# Mutating a nanobody against Coenzyme PQQ synthesis D

A phenylalanine, the only aromatic residue in the site, sat among aliphatic and charged side chains on the target, Coenzyme PQQ synthesis D from Alphaproteobacteria. The binder was a 122-residue nanobody (VHH). All structures and binding effects here were inferred by computation, and none was measured.

Target sequence: MSETAQAPGQGVGQGSGIVPRLPRGVRLKFDETRGQWLLLAPERLVKVDDIAVAILKRCDGVATIEAIVEDLAATFAADRAQIDADVRRLLNELAAKRMVDL

Starting binder: QVQLQESGGGLVQAGGSLRLSCAASGTISALDRMGWYRQAPGKERELVASIISENYTNYADSVKGRFTISRDNAKNTVYLQMNSLKPEDTAVYYCAVKKSFLTSTDDDYNYWGQGTQVTVSS

Modelled complex:
Amino acid sequence: MSETAQAPGQGVGQGSGIVPRLPRGVRLKFDETRGQWLLLAPERLVKVDDIAVAILKRCDGVATIEAIVEDLAATFAADRAQIDADVRRLLNELAAKRMVDL
Amino acid sequence: QVQLQESGGGLVQAGGSLRLSCAASGTISALDRMGWYRQAPGKERELVASIISENYTNYADSVKGRFTISRDNAKNTVYLQMNSLKPEDTAVYYCAVKKSFLTSTDDDYNYWGQGTQVTVSS
Repeated sequence: MSETAQAPGQGVGQGSGIVPRLPRGVRLKFDETRGQWLLLAPERLVKVDDIAVAILKRCDGVATIEAIVEDLAATFAADRAQIDADVRRLLNELAAKRMVDL
Repeated sequence: QVQLQESGGGLVQAGGSLRLSCAASGTISALDRMGWYRQAPGKERELVASIISENYTNYADSVKGRFTISRDNAKNTVYLQMNSLKPEDTAVYYCAVKKSFLTSTDDDYNYWGQGTQVTVSS
């Protein structure tokens, strides 16, 4: 597994190495009282839907965006390019709120 | 910008069927949620059905087994097949799209259609 991943990283694209993660102090929490998922940070809180949760649970500081997209495209049986756009849209929105590190 | 246009509403006898269509203009992606809501006079708007993909659908309890939501991504269109219609299904039916995965509220649909009337006579 780990030793066979060395070749993909030498591509031309600037985005092929981004490894998203939740910043220190940011975490997902299921609110049992309200039956909803929250993304918690020290200075703000946002409600997230089940699709955002699926994406954010894969933002572990190890998987690249490309790996996350491949996994989600299989999970949703959906076009990879559209999943890539959706994932990047979510992550860019959260990065602007300082709730994801890219 | 997304603009939504519903069609297929009308008058139908109880037990009958209708198929609603909603064509979206603009960009709709694979993980955008599309759905149908309805509002009867004097009542709050309620979810009827929503879809991301054929494996990710949701239905109100009152319509399960009778209504089917489906989506044609190539045509940017969502459908609601309504079978075994009852007078209590009478309402204005609205198409909606949710493009944001984040919300300050529990129900954050960003775009709404004008609505199409469905009337079920006994």

Numbering is sequential along each chain and follows no antibody scheme. In the starting model, the binder's CDR1 and CDR2 lay against that phenylalanine, F76, and the target's nearby I51. CDR3 reached the target's helical L90 and L94 and paired backbone to backbone with its K47 and D49.

## 1. Y56→I

The Y56→I variant of the binder was predicted to lose affinity. In CDR2, Y56 had rested against the target's F76, whereas the variant could not be placed reliably on the target. Isoleucine is hydrophobic but shorter and branched, so it may have been a poor substitute for a flat ring beside another ring. The starting design remained the running best.

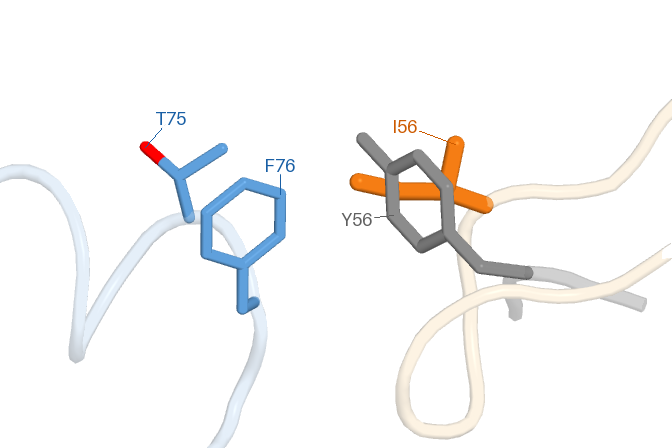
Y56→I beside the target's T75 and F76, with the old side chain gray, the new one orange and target residues blue. In every panel, a dashed line is a polar contact in that particular model; some don't hold up in repeat predictions, and the text doesn't count them.

## 2. L31→R and S53→A

Due to L31→R and S53→A, the modelled interaction was undermined. L31 in CDR1 had nestled among the target's I51, F76, I83 and D86, with a backbone hydrogen bond to D86, while S53 in CDR2 only grazed the target's F76. No dependable pose emerged. A long, charged arginine in a largely hydrophobic pocket was a plausible cause, but the effects of the two mutations could not be separated. Neither was kept.

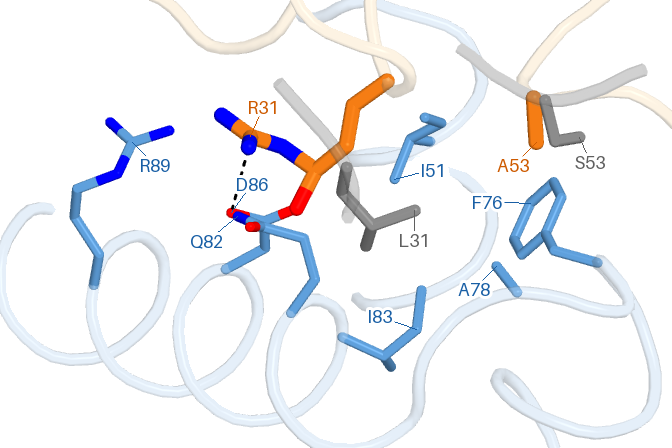
L31→R and S53→A with the target's I51, F76, A78, Q82, I83, D86 and R89.

## 3. A30→S and L31→D

Together, A30→S and L31→D made predicted binding weaker. The binder's A30 had leaned on the target's Q82, next to the pocket occupied by L31, and the variant's placement was uncertain. Aspartate would remove hydrophobic surface and bring a negative charge near the target's D86, though the serine may also have contributed. Both mutations were dropped.

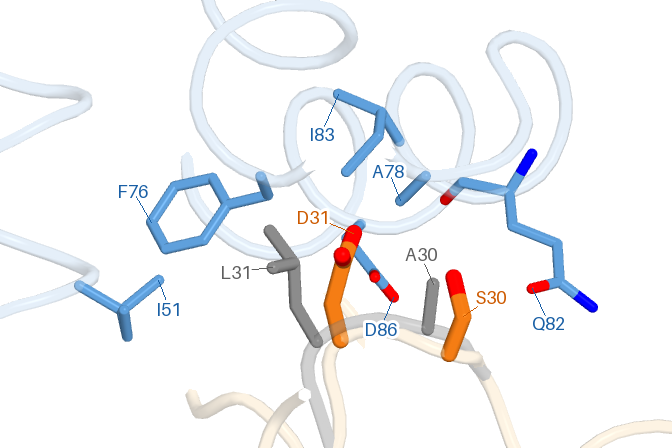
L31→D and A30→S laid onto the earlier design's pose, near the target's I51, F76, Q82, I83 and D86.

## 4. L31→I

Mutation L31→I was flagged as lowering predicted affinity. Isoleucine matches leucine in size and is similarly hydrophobic, but it branches closer to the backbone. With no trustworthy pose, its contacts were unknown. The result suggested that the pocket around the target's I51, F76 and I83 was sensitive to shape as well as polarity, and leucine stayed.

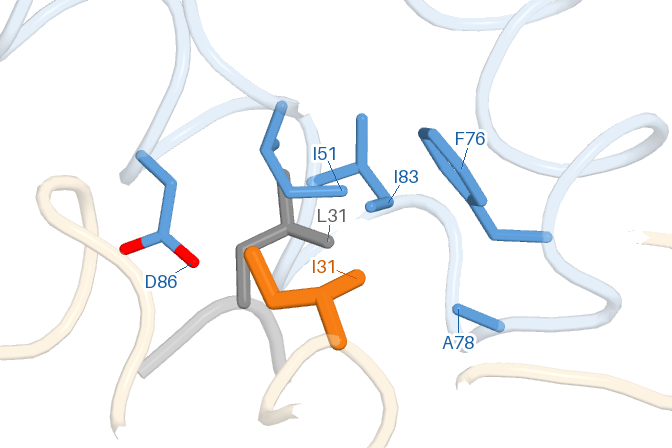
L31→I among the target's I51, F76, A78, I83 and D86.

## 5. L31→K

For the L31→K variant, binding was expected to be weaker than the running best's. Lysine could in principle pair with the target's D86, but the modelling settled on no reliable arrangement. Like the other replacements here, it probably failed to reproduce leucine's fit against the target's hydrophobic side chains, and burying its charge would add a cost. It was not carried forward.

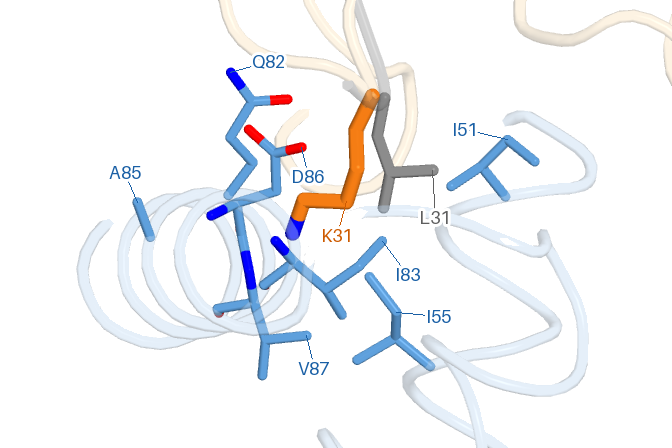
L31→K laid onto the earlier design's pose, near the target's I51, I55, I83, D86 and V87.

## 6. Y56→E and T105→D

Following Y56→E and T105→D, the complex with the target was predicted to be less stable. The binder gave up the ring that had met the target's F76, while T105 in CDR3 had made no consistent contact. The variant's pose was unresolved. Losing the ring fitted the Y56→I result, but adding acids near an already acidic site could also have mattered. The running best was unchanged.

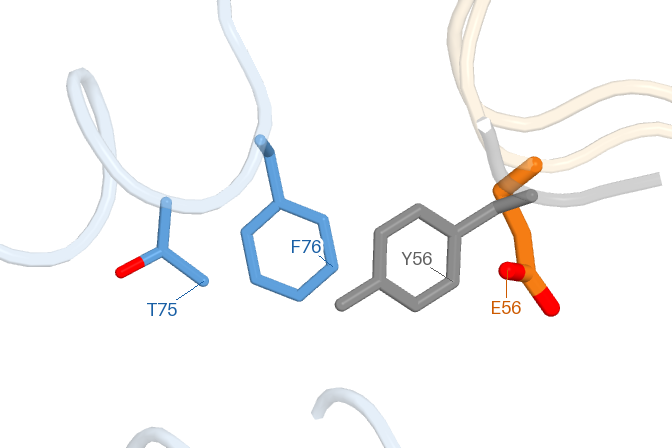
Y56→E next to the target's T75 and F76.

## 7. S104→Y

The S104→Y variant lost affinity in the prediction. S104 in CDR3 had only brushed K47, on a strand of the target, and the tyrosine variant had no well-defined placement. A bulky ring might have crowded this edge of the interface or altered the loop, but the contacts did not explain the result. Serine was retained.

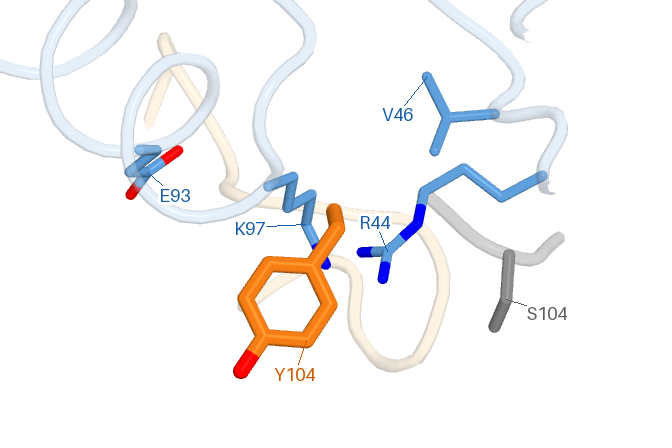
S104→Y laid onto the earlier design's pose, with the target's R44, V46, E93 and K97.

## 8. K98→N and F101→I

With K98→N and F101→I, both in CDR3, the computed interaction was undermined. K98 had made no lasting contact. F101 had spanned the target's I51, A52, D86, R89 and L90, and its backbone had hydrogen-bonded to that of the target's D49. No convincing pose was found. Losing so broad a contact seemed the likelier cause, although the asparagine was never tested alone. Both mutations were set aside.

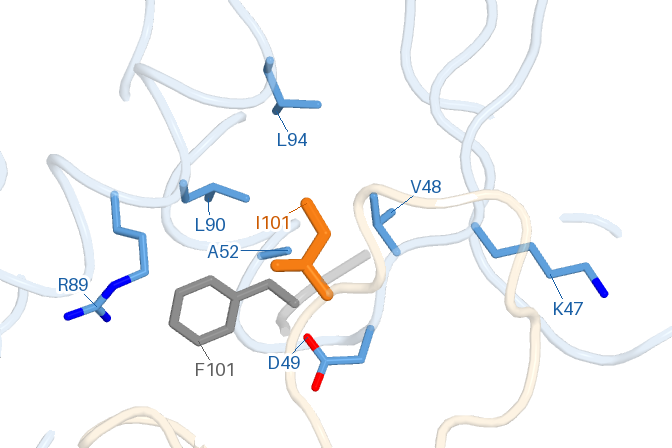
F101→I with the target's K47, V48, D49, A52, R89, L90 and L94.

## 9. F101→S

F101→S made predicted binding weaker. Serine retains the backbone groups that had paired with the target's D49, but it is too small and polar to cover the surface between the target's I51 and L90. The variant's pose was uncertain, so the importance of the ring remained an inference. The starting design was still the running best.

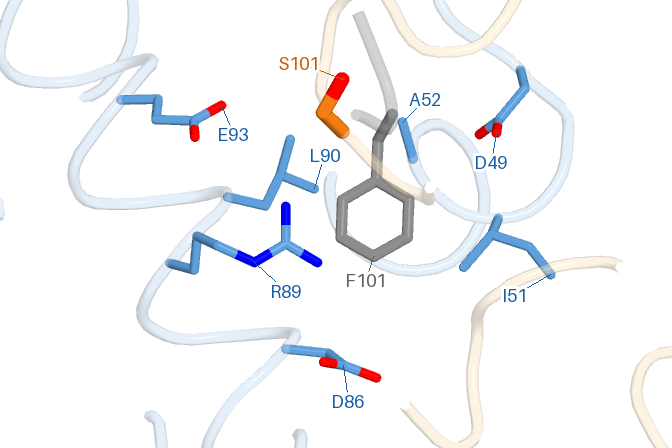
F101→S facing the target's D49, I51, A52, D86, R89, L90 and E93.

## 10. I52→V

Mutation I52→V was flagged for a large rise in predicted affinity. In CDR2, isoleucine had touched the target's I51, while the smaller valine touched both I51 and F76.

CDR1 gained contacts too. The binder's S29 hydrogen-bonded to the backbone of the target's Q82, and A30 met the target's I83 and formed a backbone hydrogen bond to D86. Removing one methyl group may have let both loops settle more closely against the helices. This variant became the running best.

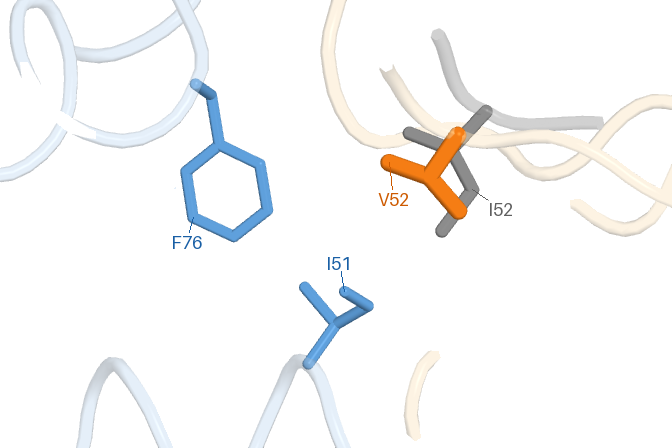
I52→V against the target's I51 and F76.

## 11. D32→E

For the D32→E variant, binding was expected to be stronger than the running best's. In CDR1, both acids formed a salt bridge with the target's R89, and both lay close to the like-charged D86.

The differences appeared elsewhere. The binder's A30 exchanged its packing against the target's Q82 for a backbone hydrogen bond, and Y56 gained a hydrogen bond to the target's D50. Glutamate's extra reach may have preserved the salt bridge while letting the binder shift. D32→E was carried forward alongside I52→V.

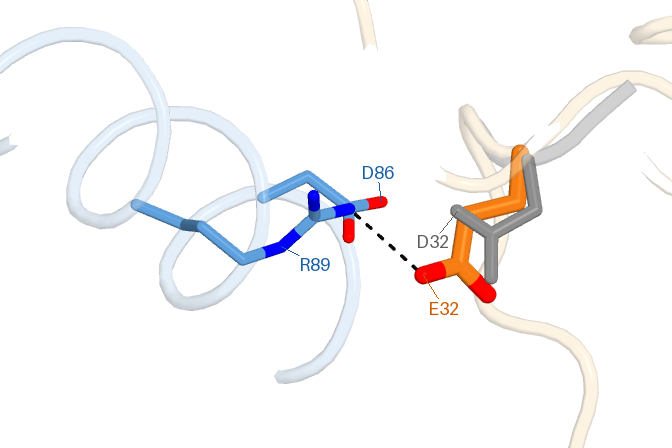
D32→E near the target's D86 and R89.

## 12. F101→L

Following F101→L, the modelled complex was less stable. Leucine retained contact with the target's L90, but lost the ring's contacts with I51, A52, D86 and R89 and the backbone bond to D49. The binder's Y56 also parted from the target's D50. Read with the isoleucine and serine variants, this suggested that the position needed the breadth of a ring, with hydrophobicity alone insufficient. Phenylalanine stayed.

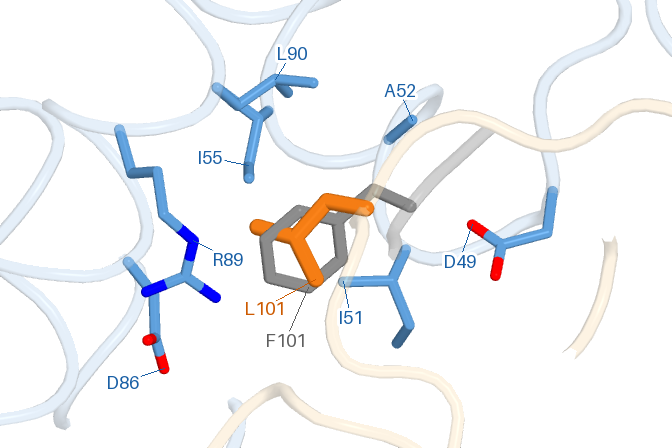
F101→L among the target's D49, I51, A52, I55, D86, R89 and L90.

## 13. R33→T

The R33→T variant of the binder was computed to lose affinity. In the running best, R33 in CDR1 formed salt bridges with the target's D49 and D50, whereas the short, neutral threonine made no persistent contact. The binder's Y56 also lost the target's D50, and L102 lost the target's L94. A new contact between the binder's T103 and the target's D49 apparently did not compensate. The acidic pair seemed to favor a long, positive partner, and arginine was kept.

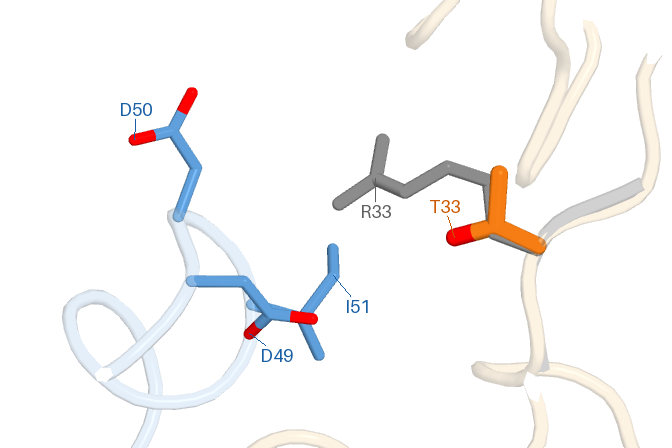
R33→T opposite the target's D49, D50 and I51.

## 14. S53→G and E54→G

Due to S53→G and E54→G, the predicted interaction was reinforced. In CDR2, S53 had by now come to rest against the target's F76, while G53 only skimmed F76 and A78. E54 had made no regular contact, but G54 formed a backbone-to-backbone hydrogen bond with the target's F76.

The binder's N55 also met that ring and hydrogen-bonded to the backbone of the target's T75, and L31 reached the target's I55. Glycine permits backbone angles that other residues disfavor, which may have let the loop wrap around the end of this helix. Neither mutation was tested alone, and both entered the running best.

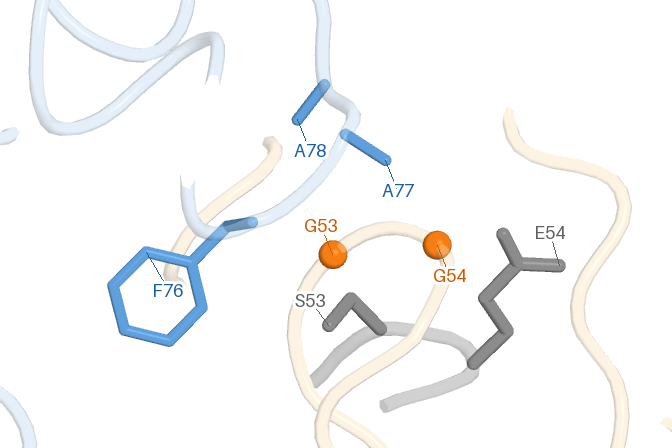
S53→G and E54→G beside the target's F76, A77 and A78.

## 15. L31→I

Applied to the updated running best, L31→I made predicted binding much weaker. This time the contacts could be compared. Isoleucine still touched the target's I51, F76, I83 and D86, but lost I55 and the backbone hydrogen bond to D86.

The neighboring A30 lost its contact with the target's I83 and its own backbone bond to D86, and the binder's framework residue N73 lost a hydrogen bond to the target's Q82. Branching near the backbone probably reduced reach into the pocket and displaced CDR1, consistent with variant 4. Leucine was retained.

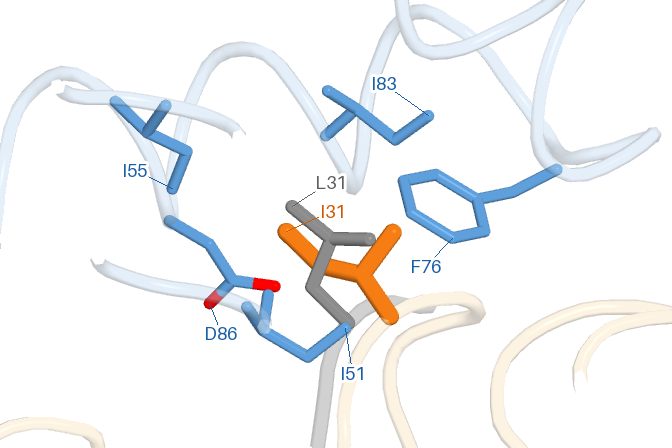
L31→I within the target's I51, I55, F76, I83 and D86.

## 16. T103→Q

Mutation T103→Q left predicted affinity about flat. In CDR3, T103 had formed backbone-to-backbone hydrogen bonds with the target's K47 and D49. Glutamine kept the bond to K47 and lay against that residue, but lost the bond to D49. The changes may have roughly cancelled at a position that worked mainly through its backbone. The running best stood.

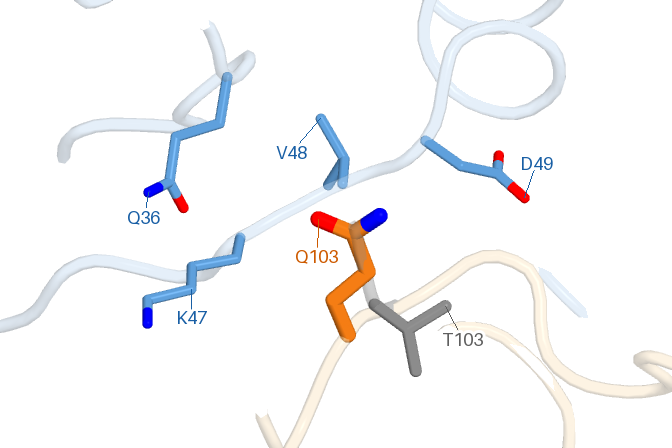
T103→Q alongside the target's Q36, K47, V48 and D49.

## The best design and what the target favors

The best design overall came from variant 14 and carried D32→E, I52→V, S53→G and E54→G. Its predicted binding was far better than the starting design's, and its interface was modelled with confidence.

Final binder: QVQLQESGGGLVQAGGSLRLSCAASGTISALERMGWYRQAPGKERELVASIVGGNYTNYADSVKGRFTISRDNAKNTVYLQMNSLKPEDTAVYYCAVKKSFLTSTDDDYNYWGQGTQVTVSS

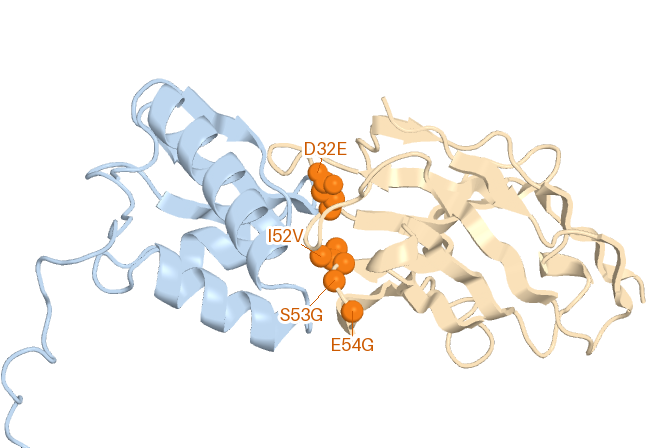
The whole final complex, with the target pale blue, the binder pale orange and the side chains that differ from the start as orange spheres.

The predictions favored two hydrophobic anchors on the binder. One was leucine at 31, fitted among the target's I51, I55, F76 and I83. The other was phenylalanine at 101, spanning the target's I51, D86, R89 and L90. Around the target's F76, they favored a compact CDR2, with valine at 52 and the glycine pair at 53 and 54, followed by tyrosine at 56.

For charge, they favored arginine at 33 opposite the target's D49 and D50, and glutamate at 32 opposite its R89. In the final model, the binder's L102 also covered the target's V46, L90 and L94, though it was never varied. Position 103 paired with the target's backbone and tolerated either threonine or glutamine.

The predictions argued against charge or branching near the backbone at 31, smaller side chains at 101, and a short, neutral residue at 33. With less certainty, they also disfavored losing the ring at 56 or adding one at 104. Even isoleucine for leucine at 31 or leucine for phenylalanine at 101 lowered predicted affinity, so both anchors appeared to need the particular shape as well as a hydrophobic side chain.